The binder covered a largely helical face of the bacterial phosphocarrier protein HPr, where an exposed patch of methionine, isoleucine, leucine and alanine lies beside a rim rich in arginine and lysine. It was a 65-residue minibinder that met this surface with two helices and the loop between them.

Target sequence: MSNVAPSAQAVLNICNQRGLHARASAKFVKLASEFESEIQVTRDGVTVDARSIMGLLMLGAGIGCGVEVKAEGPDAAEAVAALTDLVARRFDEDQ

Starting binder: YLTEAENLAIFKEYLRRFAAATKRVFAAGYDFNAKEEDMAPEHLAFMRLVESGEEFWKAYLRSQQ

The predicted pose of the binder on its target:
Amino acid sequence: MSNVAPSAQAVLNICNQRGLHARASAKFVKLASEFESEIQVTRDGVTVDARSIMGLLMLGAGIGCGVEVKAEGPDAAEAVAALTDLVARRFDEDQ
Amino acid sequence: YLTEAENLAIFKEYLRRFAAATKRVFAAGYDFNAKEEDMAPEHLAFMRLVESGEEFWKAYLRSQQ
Repeated sequence: MSNVAPSAQAVLNICNQRGLHARASAKFVKLASEFESEIQVTRDGVTVDARSIMGLLMLGAGIGCGVEVKAEGPDAAEAVAALTDLVARRFDEDQ
Repeated sequence: YLTEAENLAIFKEYLRRFAAATKRVFAAGYDFNAKEEDMAPEHLAFMRLVESGEEFWKAYLRSQQ
């Protein structure tokens, strides 16, 4: 019983032209690191820690790709919501 | 081109340096939404380190063709 933490998940659709490139991945990881929850990102069956910039880069998620974000912890819903918003804003990139 | 063992050793050292730099930069509290021209020198250097890892990964992918 005590090993079940609050959790949230969503599929985020990459919509910036460059996708999860260096700067976007760094922004994603920095935002993820501000939450207490453990966060994982999955693409095509490959799961990486959302606190790993290189992990996100290696997913190779480009425009039009969906990535599954799964958070477990006391602020899981807030974490998923924040990351969803960042992706929806195209990582604040012009394209 | 380097052998696979040499590439792995270089990449492992990069990841070690990268992990240490990430810890320092995140603790410093820089604004990752800042434009490049407004970044503090340490923050900019970190972003260049991230970019070099991306270039290494791209080069690796090209070698797999």

Every structure and every rise or fall in binding described here came from computation, with no experimental check. Each step was compared with the reference, the best design up to that point, and all substitutions were in the binder.

## Step 1: Phe32Leu

Phe32, in the binder's loop, rested against the target's Ala26 and Lys30. With leucine there, computed binding went down. The variant could not be placed reliably on HPr, so the cause remained uncertain, and the starting design stayed the reference.

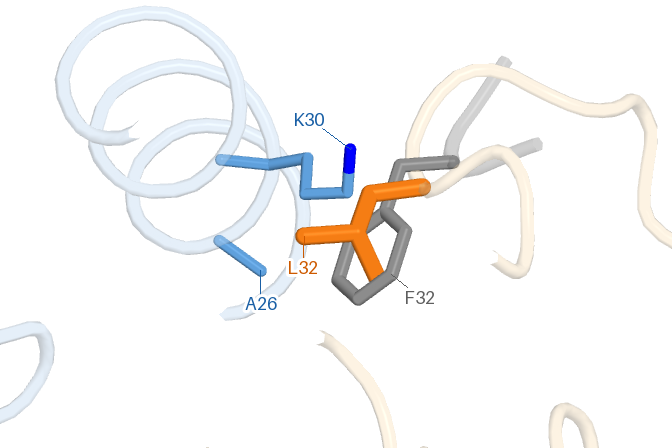
Phe32Leu overlaid on the reference pose near Ala26 and Lys30, with the old side chain gray, the new one orange and target residues blue. Here and below, any dashes link polar atoms that lie close in one sampled model; the text counts only contacts that most of the models share.

## Step 2: Trp57Val

Trp57 in helix 2 lay against the target's Met58. Valine gave a predicted gain and was carried forward. It touched both Leu57 and Met58 of HPr, and the binder's Tyr60 now reached Met58 too. The smaller side chain probably let the helix settle better onto this nonpolar patch.

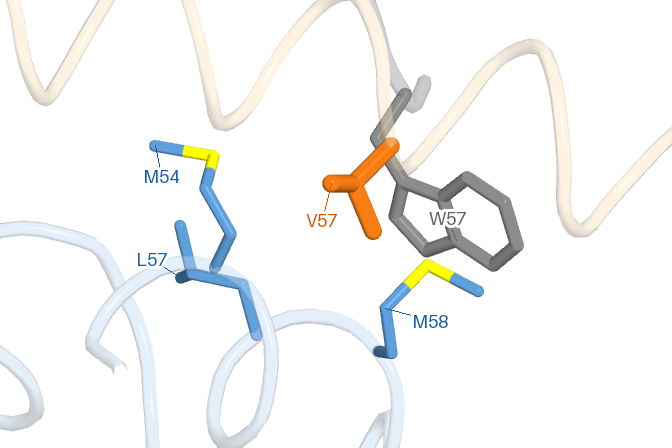
Trp57Val with target residues Met54, Leu57 and Met58.

## Step 3: Glu54Ile

Glu54 in helix 2 touched the target's His21, Ala22 and Leu57 and hydrogen-bonded to the Ala22 backbone. The isoleucine variant was far inferior by the score and was dropped. No dependable complex emerged, but a branched hydrocarbon plausibly suited this polar backbone site poorly.

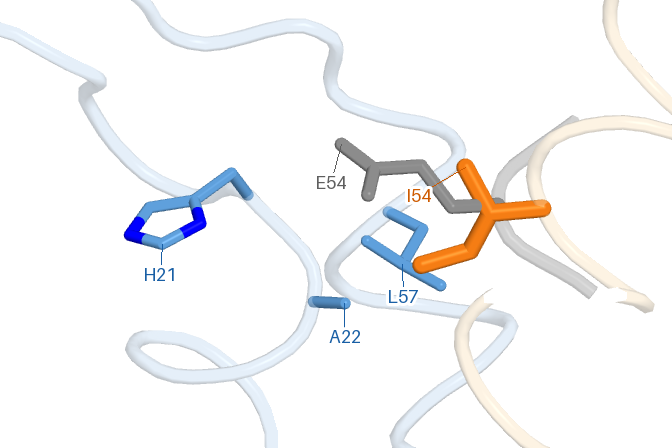
Glu54Ile overlaid on the reference pose beside the target's His21, Ala22 and Leu57.

## Step 4: Tyr14Ser

Tyr14 in helix 1 leaned on the target's Met54. Computed binding was about the same with serine, and the reference stood. Ser14 made no lasting contact with HPr, suggesting that the ring had contributed little.

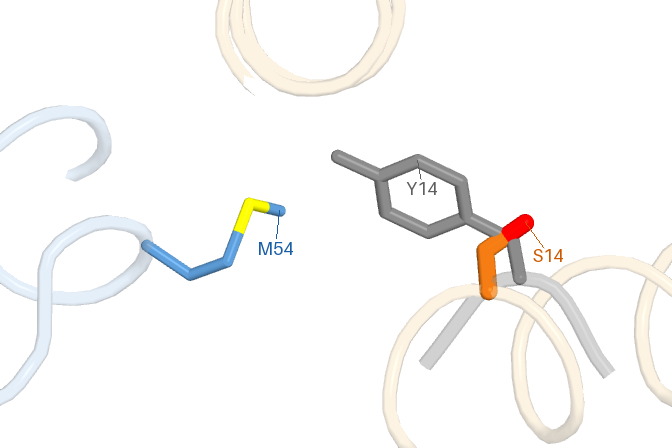
Tyr14Ser beside the target's Met54.

## Step 5: Phe32Tyr

In the current reference, the loop's Phe32 contacted Ala26, Lys27 and Lys30 of HPr. Tyrosine brought a large predicted loss and was not kept. Its binding geometry was uncertain; the added hydroxyl may have been hard to accommodate against alanine and the hydrocarbon stems of the lysines.

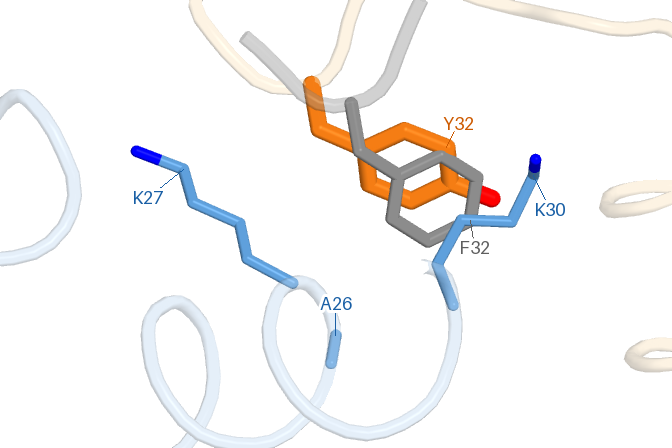
Phe32Tyr with target residues Ala26, Lys27 and Lys30.

## Step 6: Glu51Asp

Glu51 in helix 2 only grazed the target's Ala22. Shortening it to aspartate sent computed binding down, so glutamate stayed. Asp51 formed a salt bridge with the target's Arg23, but the binder's Arg48 came close to that same positive charge, and its Phe46 lost contact with HPr's Ile53. These costs apparently outweighed the new ion pair.

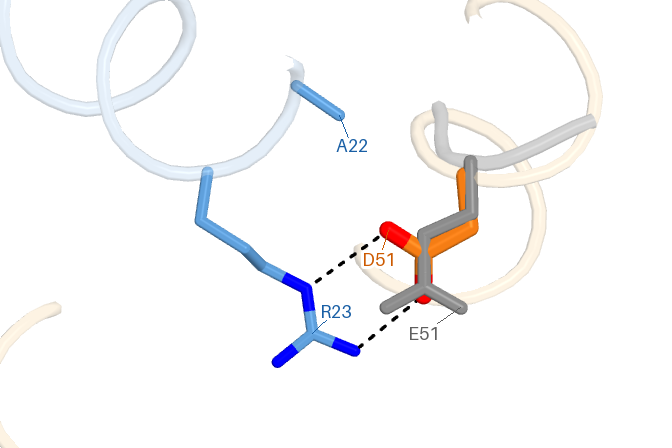
Glu51Asp near the target's Ala22 and Arg23.

## Step 7: Phe32Ile/Asn33Glu

Phe32 sat on the target's Ala26, Lys27 and Lys30, while its loop neighbour Asn33 brushed Lys27 and Asp92. By the score the pair was far inferior, and it was discarded. No trustworthy pose was found. A poor isoleucine fit or repulsion between glutamate and Asp92 could have contributed, but the effects could not be separated.

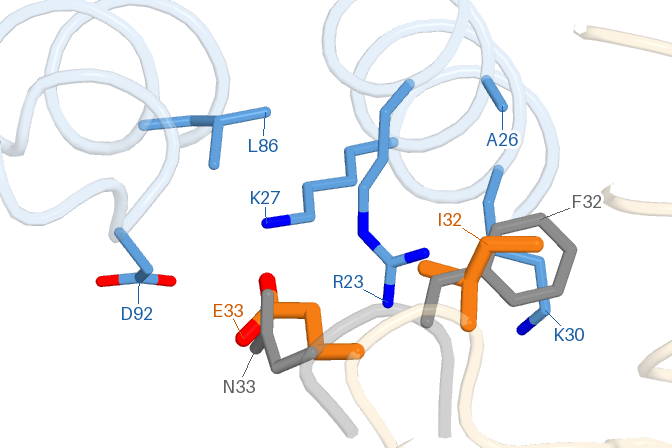
Phe32Ile/Asn33Glu amid target residues including Ala26, Lys27, Lys30 and Asp92.

## Step 8: Phe18Ile/Leu61His

Phe18 in helix 1 covered the target's Ile53 and Met54, and Leu61 in helix 2 met its Met58. Computed binding went up, and the double variant became the reference. Ile18 only just reached Ile53, and His61 touched Met58 lightly. These thinner contacts did not explain the gain, and neither substitution could be credited alone.

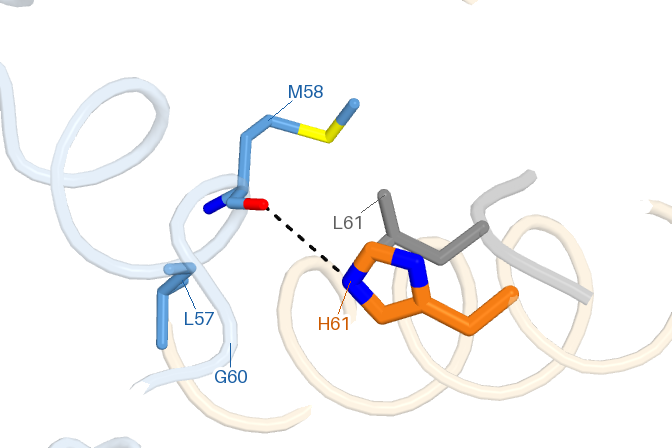
Leu61His with target residues Leu57, Met58 and Gly60.

## Step 9: Phe46Val

Phe46 in helix 2 pressed against the target's Ile53. A large predicted loss followed the change to valine, and phenylalanine was retained. The model gave no reliable arrangement, though valine was probably too short to cover Ile53 or to support the binder's own packing there.

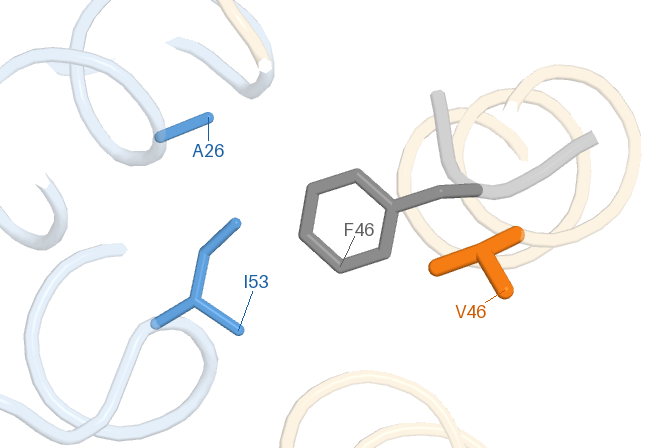
Phe46Val near the target's Ala26 and Ile53.

## Step 10: Met39Lys/Glu54Ile

The loop's Met39 skimmed the target's Arg23, while Glu54 contacted His21, Ala22 and Leu57 and bonded to the Ala22 backbone. Computed binding went down sharply, and neither substitution was kept. The complex was too uncertain to interpret. Glu54Ile had been very costly alone in step 3 and may have sufficed here, leaving the effect of lysine unknown.

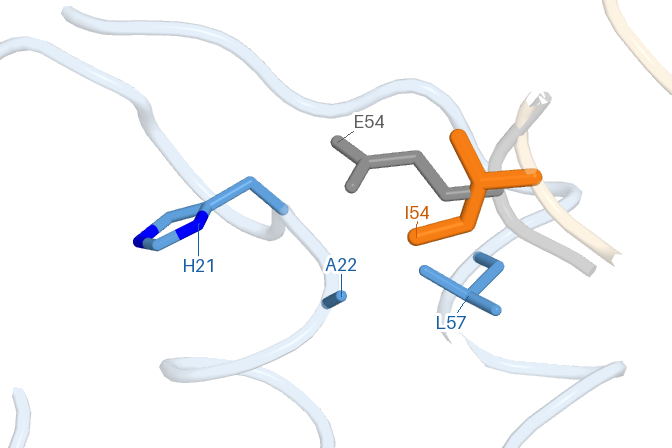
Glu54Ile superimposed on the reference pose with target residues His21, Ala22 and Leu57.

## Step 11: Phe32Lys

Phe32 now lay on the target's Ala26 and Lys30, with its backbone hydrogen-bonded to Arg23. Lysine proved far inferior by the score and was set aside. The variant found no convincing placement, plausibly because its positive charge faced an already basic stretch of HPr.

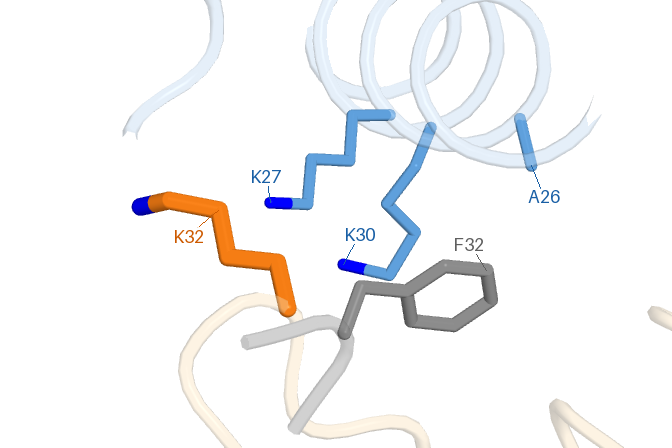
Phe32Lys overlaid on the reference pose near the target's Ala26, Lys27 and Lys30.

## Step 12: Leu15Glu

Leu15 in helix 1 touched the target's Met54. Glutamate produced a large predicted gain and entered the reference. Glu15 still lay against Met54, while the binder's Phe11 gained contact with Met58 and its Ile18 settled onto Ile53 and Met54. No salt bridge appeared, so the benefit may have come from better seating of helix 1, with glutamate's stem against the methionine and its charge toward water.

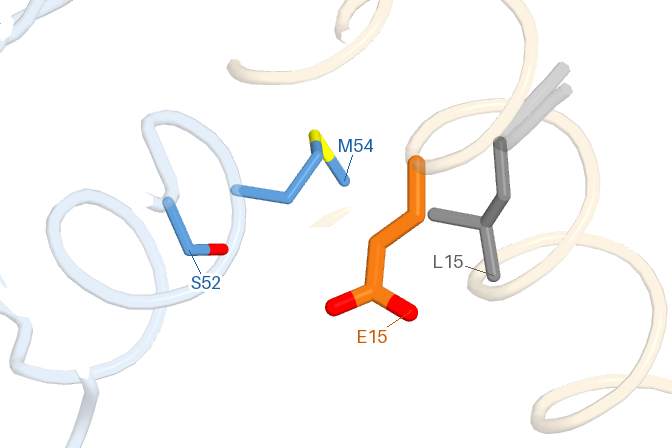
Leu15Glu with target residues Ser52 and Met54.

## Step 13: Phe32Val/Asn33Trp

Phe32 contacted the target's Arg23, Ala26 and Lys30, and Asn33 hydrogen-bonded to Lys27 and touched Asp92. Computed binding held roughly level, leaving the reference in place. Val32 kept the backbone bond to Arg23 and met Ala26, Lys27 and Lys30. Trp33 spread over Lys27 and Lys30 and bonded to Asp92, while the binder's Met47 shifted from Ala26 to Ala22. The larger neighbour may have compensated for the smaller valine.

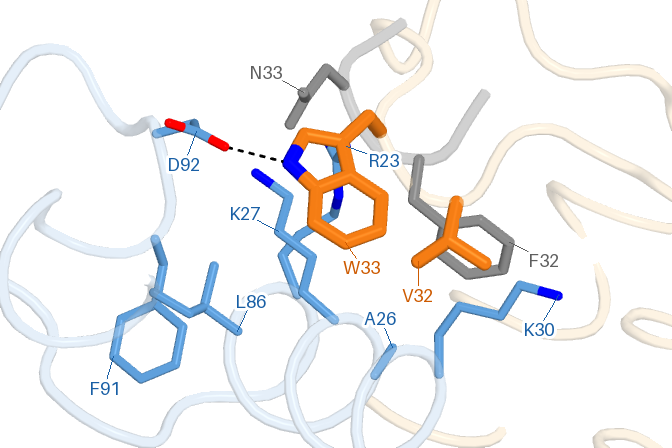
Phe32Val/Asn33Trp amid target residues including Arg23, Ala26, Lys27, Lys30 and Asp92.

## Step 14: Asn33His/Phe56Ile

Asn33 engaged the target's Lys27 and Asp92, and Phe56 in helix 2 made glancing contact with Met54. The result was a predicted loss, and the pair was dropped. His33 touched Lys27 but hydrogen-bonded to Asp92 instead, and Ile56 had no persistent contact. The binder's Val57 gained Met54, Tyr14 lost it, and Phe32 lost its backbone bond to Arg23. A disturbed loop was one possible cause, but neither substitution was tested alone.

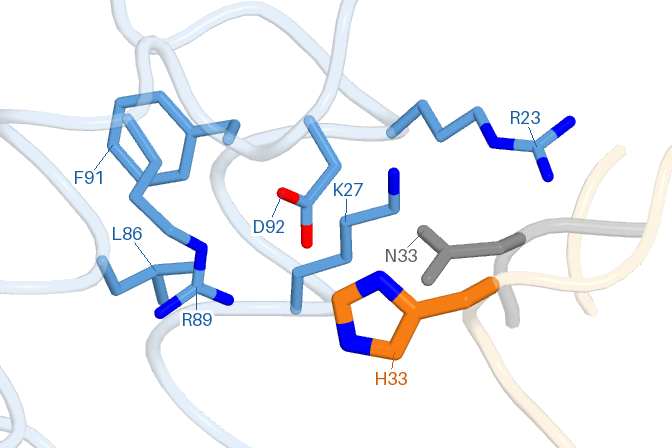
Asn33His amid target residues including Arg23, Lys27 and Asp92.

## Step 15: Glu54Asp

Glu54 still lay among the target's His21, Ala22 and Leu57, bonded to the Ala22 backbone. Aspartate was about equal by the score and was not adopted. It gave up His21 but preserved the hydrogen bond and the other contacts, suggesting that polarity mattered more here than length.

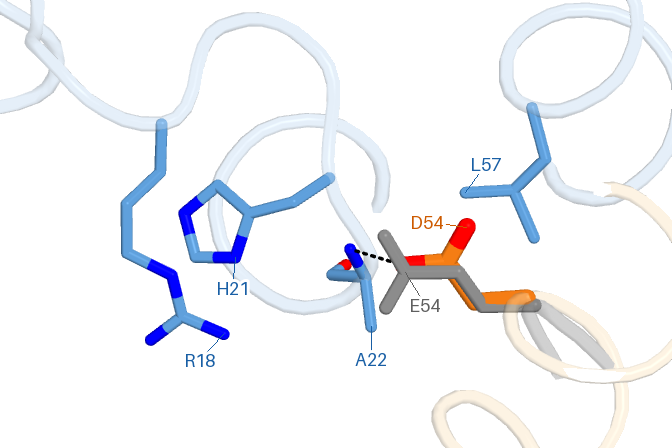
Glu54Asp with target residues Arg18, His21, Ala22 and Leu57.

## Step 16: Phe32Leu

Leucine was tried again in place of Phe32, which touched the target's Ala26 and Lys30 and bonded through its backbone to Arg23. This time computed binding hardly moved, and the reference stood. Leu32 lacked that bond but reached Ala26, Lys27 and Lys30. The binder's Phe46 picked up Ala26 as Met47 moved to Ala22, and its Phe26 lost the target's Ser33. The substitutions adopted since step 1 may have made the interface more tolerant.

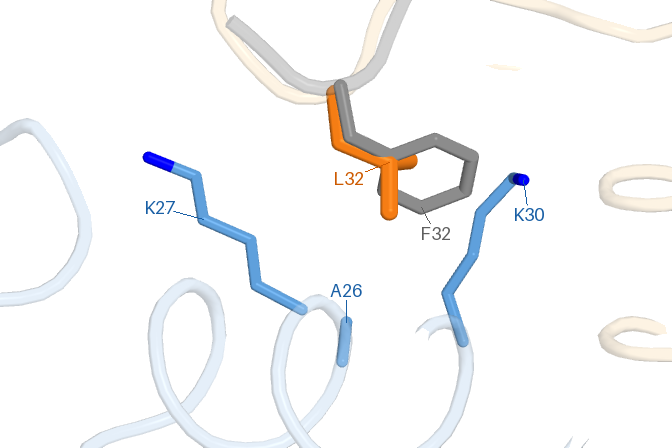
Phe32Leu beside the target's Ala26, Lys27 and Lys30.

## Step 17: Tyr14Phe/Phe32Leu

Tyr14 rested on the target's Met54, and Phe32 met Arg23, Ala26 and Lys30. There was no clear predicted gain or loss, so the reference was kept. Phe14 held onto Met54, Leu32 touched only Lys27 and Lys30, and the surrounding shifts of step 16 recurred. Consistent with step 4, the tyrosine hydroxyl seemed dispensable.

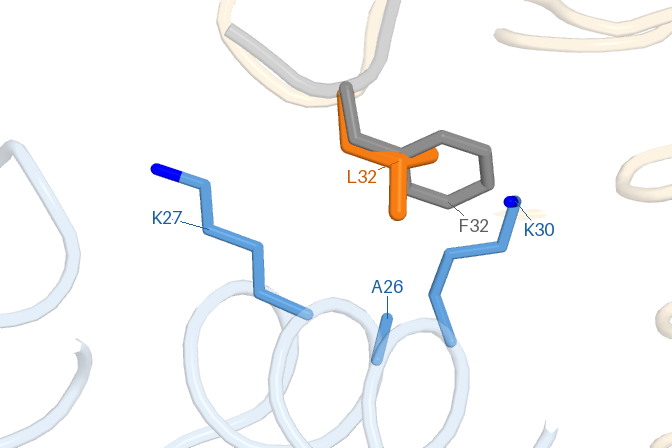
Phe32Leu with target residues Ala26, Lys27 and Lys30.

## Step 18: Phe32Trp/Glu54Asn

Phe32 engaged the target's Arg23, Ala26 and Lys30, and Glu54 its His21, Ala22 and Leu57. The variant roughly tied with the reference by the score and did not replace it. Trp32 kept the old contacts and added Lys27, whereas Asn54 touched only Leu57. The binder's Met47 gained Ala22 and its Phe26 lost Ser33. Either the hydrogen bond to Ala22 was dispensable when position 54 stayed polar, or tryptophan offset its loss.

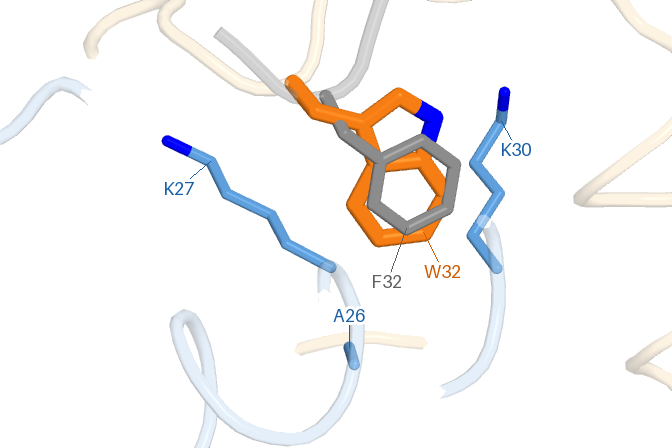
Phe32Trp near the target's Ala26, Lys27 and Lys30.

## The final design

The best design carried Leu15Glu/Phe18Ile/Trp57Val/Leu61His and was far superior to the start by the score. Its interface was confidently predicted and included a hydrogen bond from the binder's His61 to the backbone of HPr's Met58.

Final binder: YLTEAENLAIFKEYERRIAAATKRVFAAGYDFNAKEEDMAPEHLAFMRLVESGEEFVKAYHRSQQ

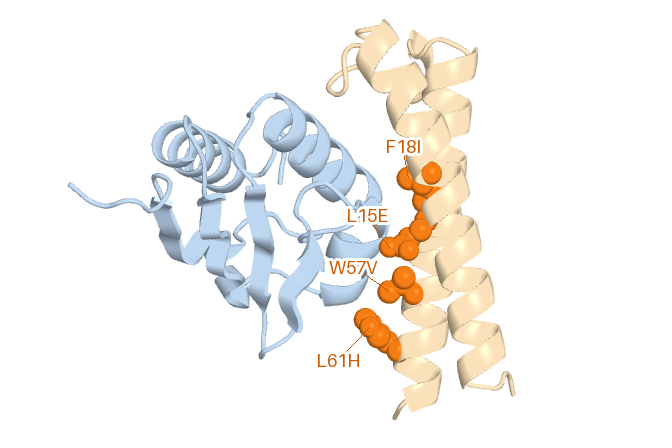
The final complex, with HPr pale blue, the binder pale orange and side chains that differ from the start as orange spheres.

## What the predictions favored

The predictions favored well-fitted nonpolar cover over HPr's Ile53, Met54, Leu57 and Met58, supplied by the binder's Phe11, Ile18, Phe46, Val50, Val57 and Tyr60. The preferred size depended on the site: valine outscored tryptophan at 57 but fell far short of phenylalanine at 46. Beside the target's Met54, glutamate was strongly preferred to leucine at binder position 15, while position 14 was permissive. The binder's Phe26 and Met47 extended the cover toward the basic rim but were never varied.

At that rim, binder position 32 favored a hydrophobic side chain. Phenylalanine was the safest choice; leucine was tolerated only in the later background, and valine and tryptophan were tried only alongside a second substitution. Position 54 favored a polar residue facing the target's Ala22 backbone, with glutamate and aspartate best supported. The predictions argued against lysine or tyrosine at 32, isoleucine at 54, and aspartate at 51, whose salt bridge came with lost packing and like charges drawn together.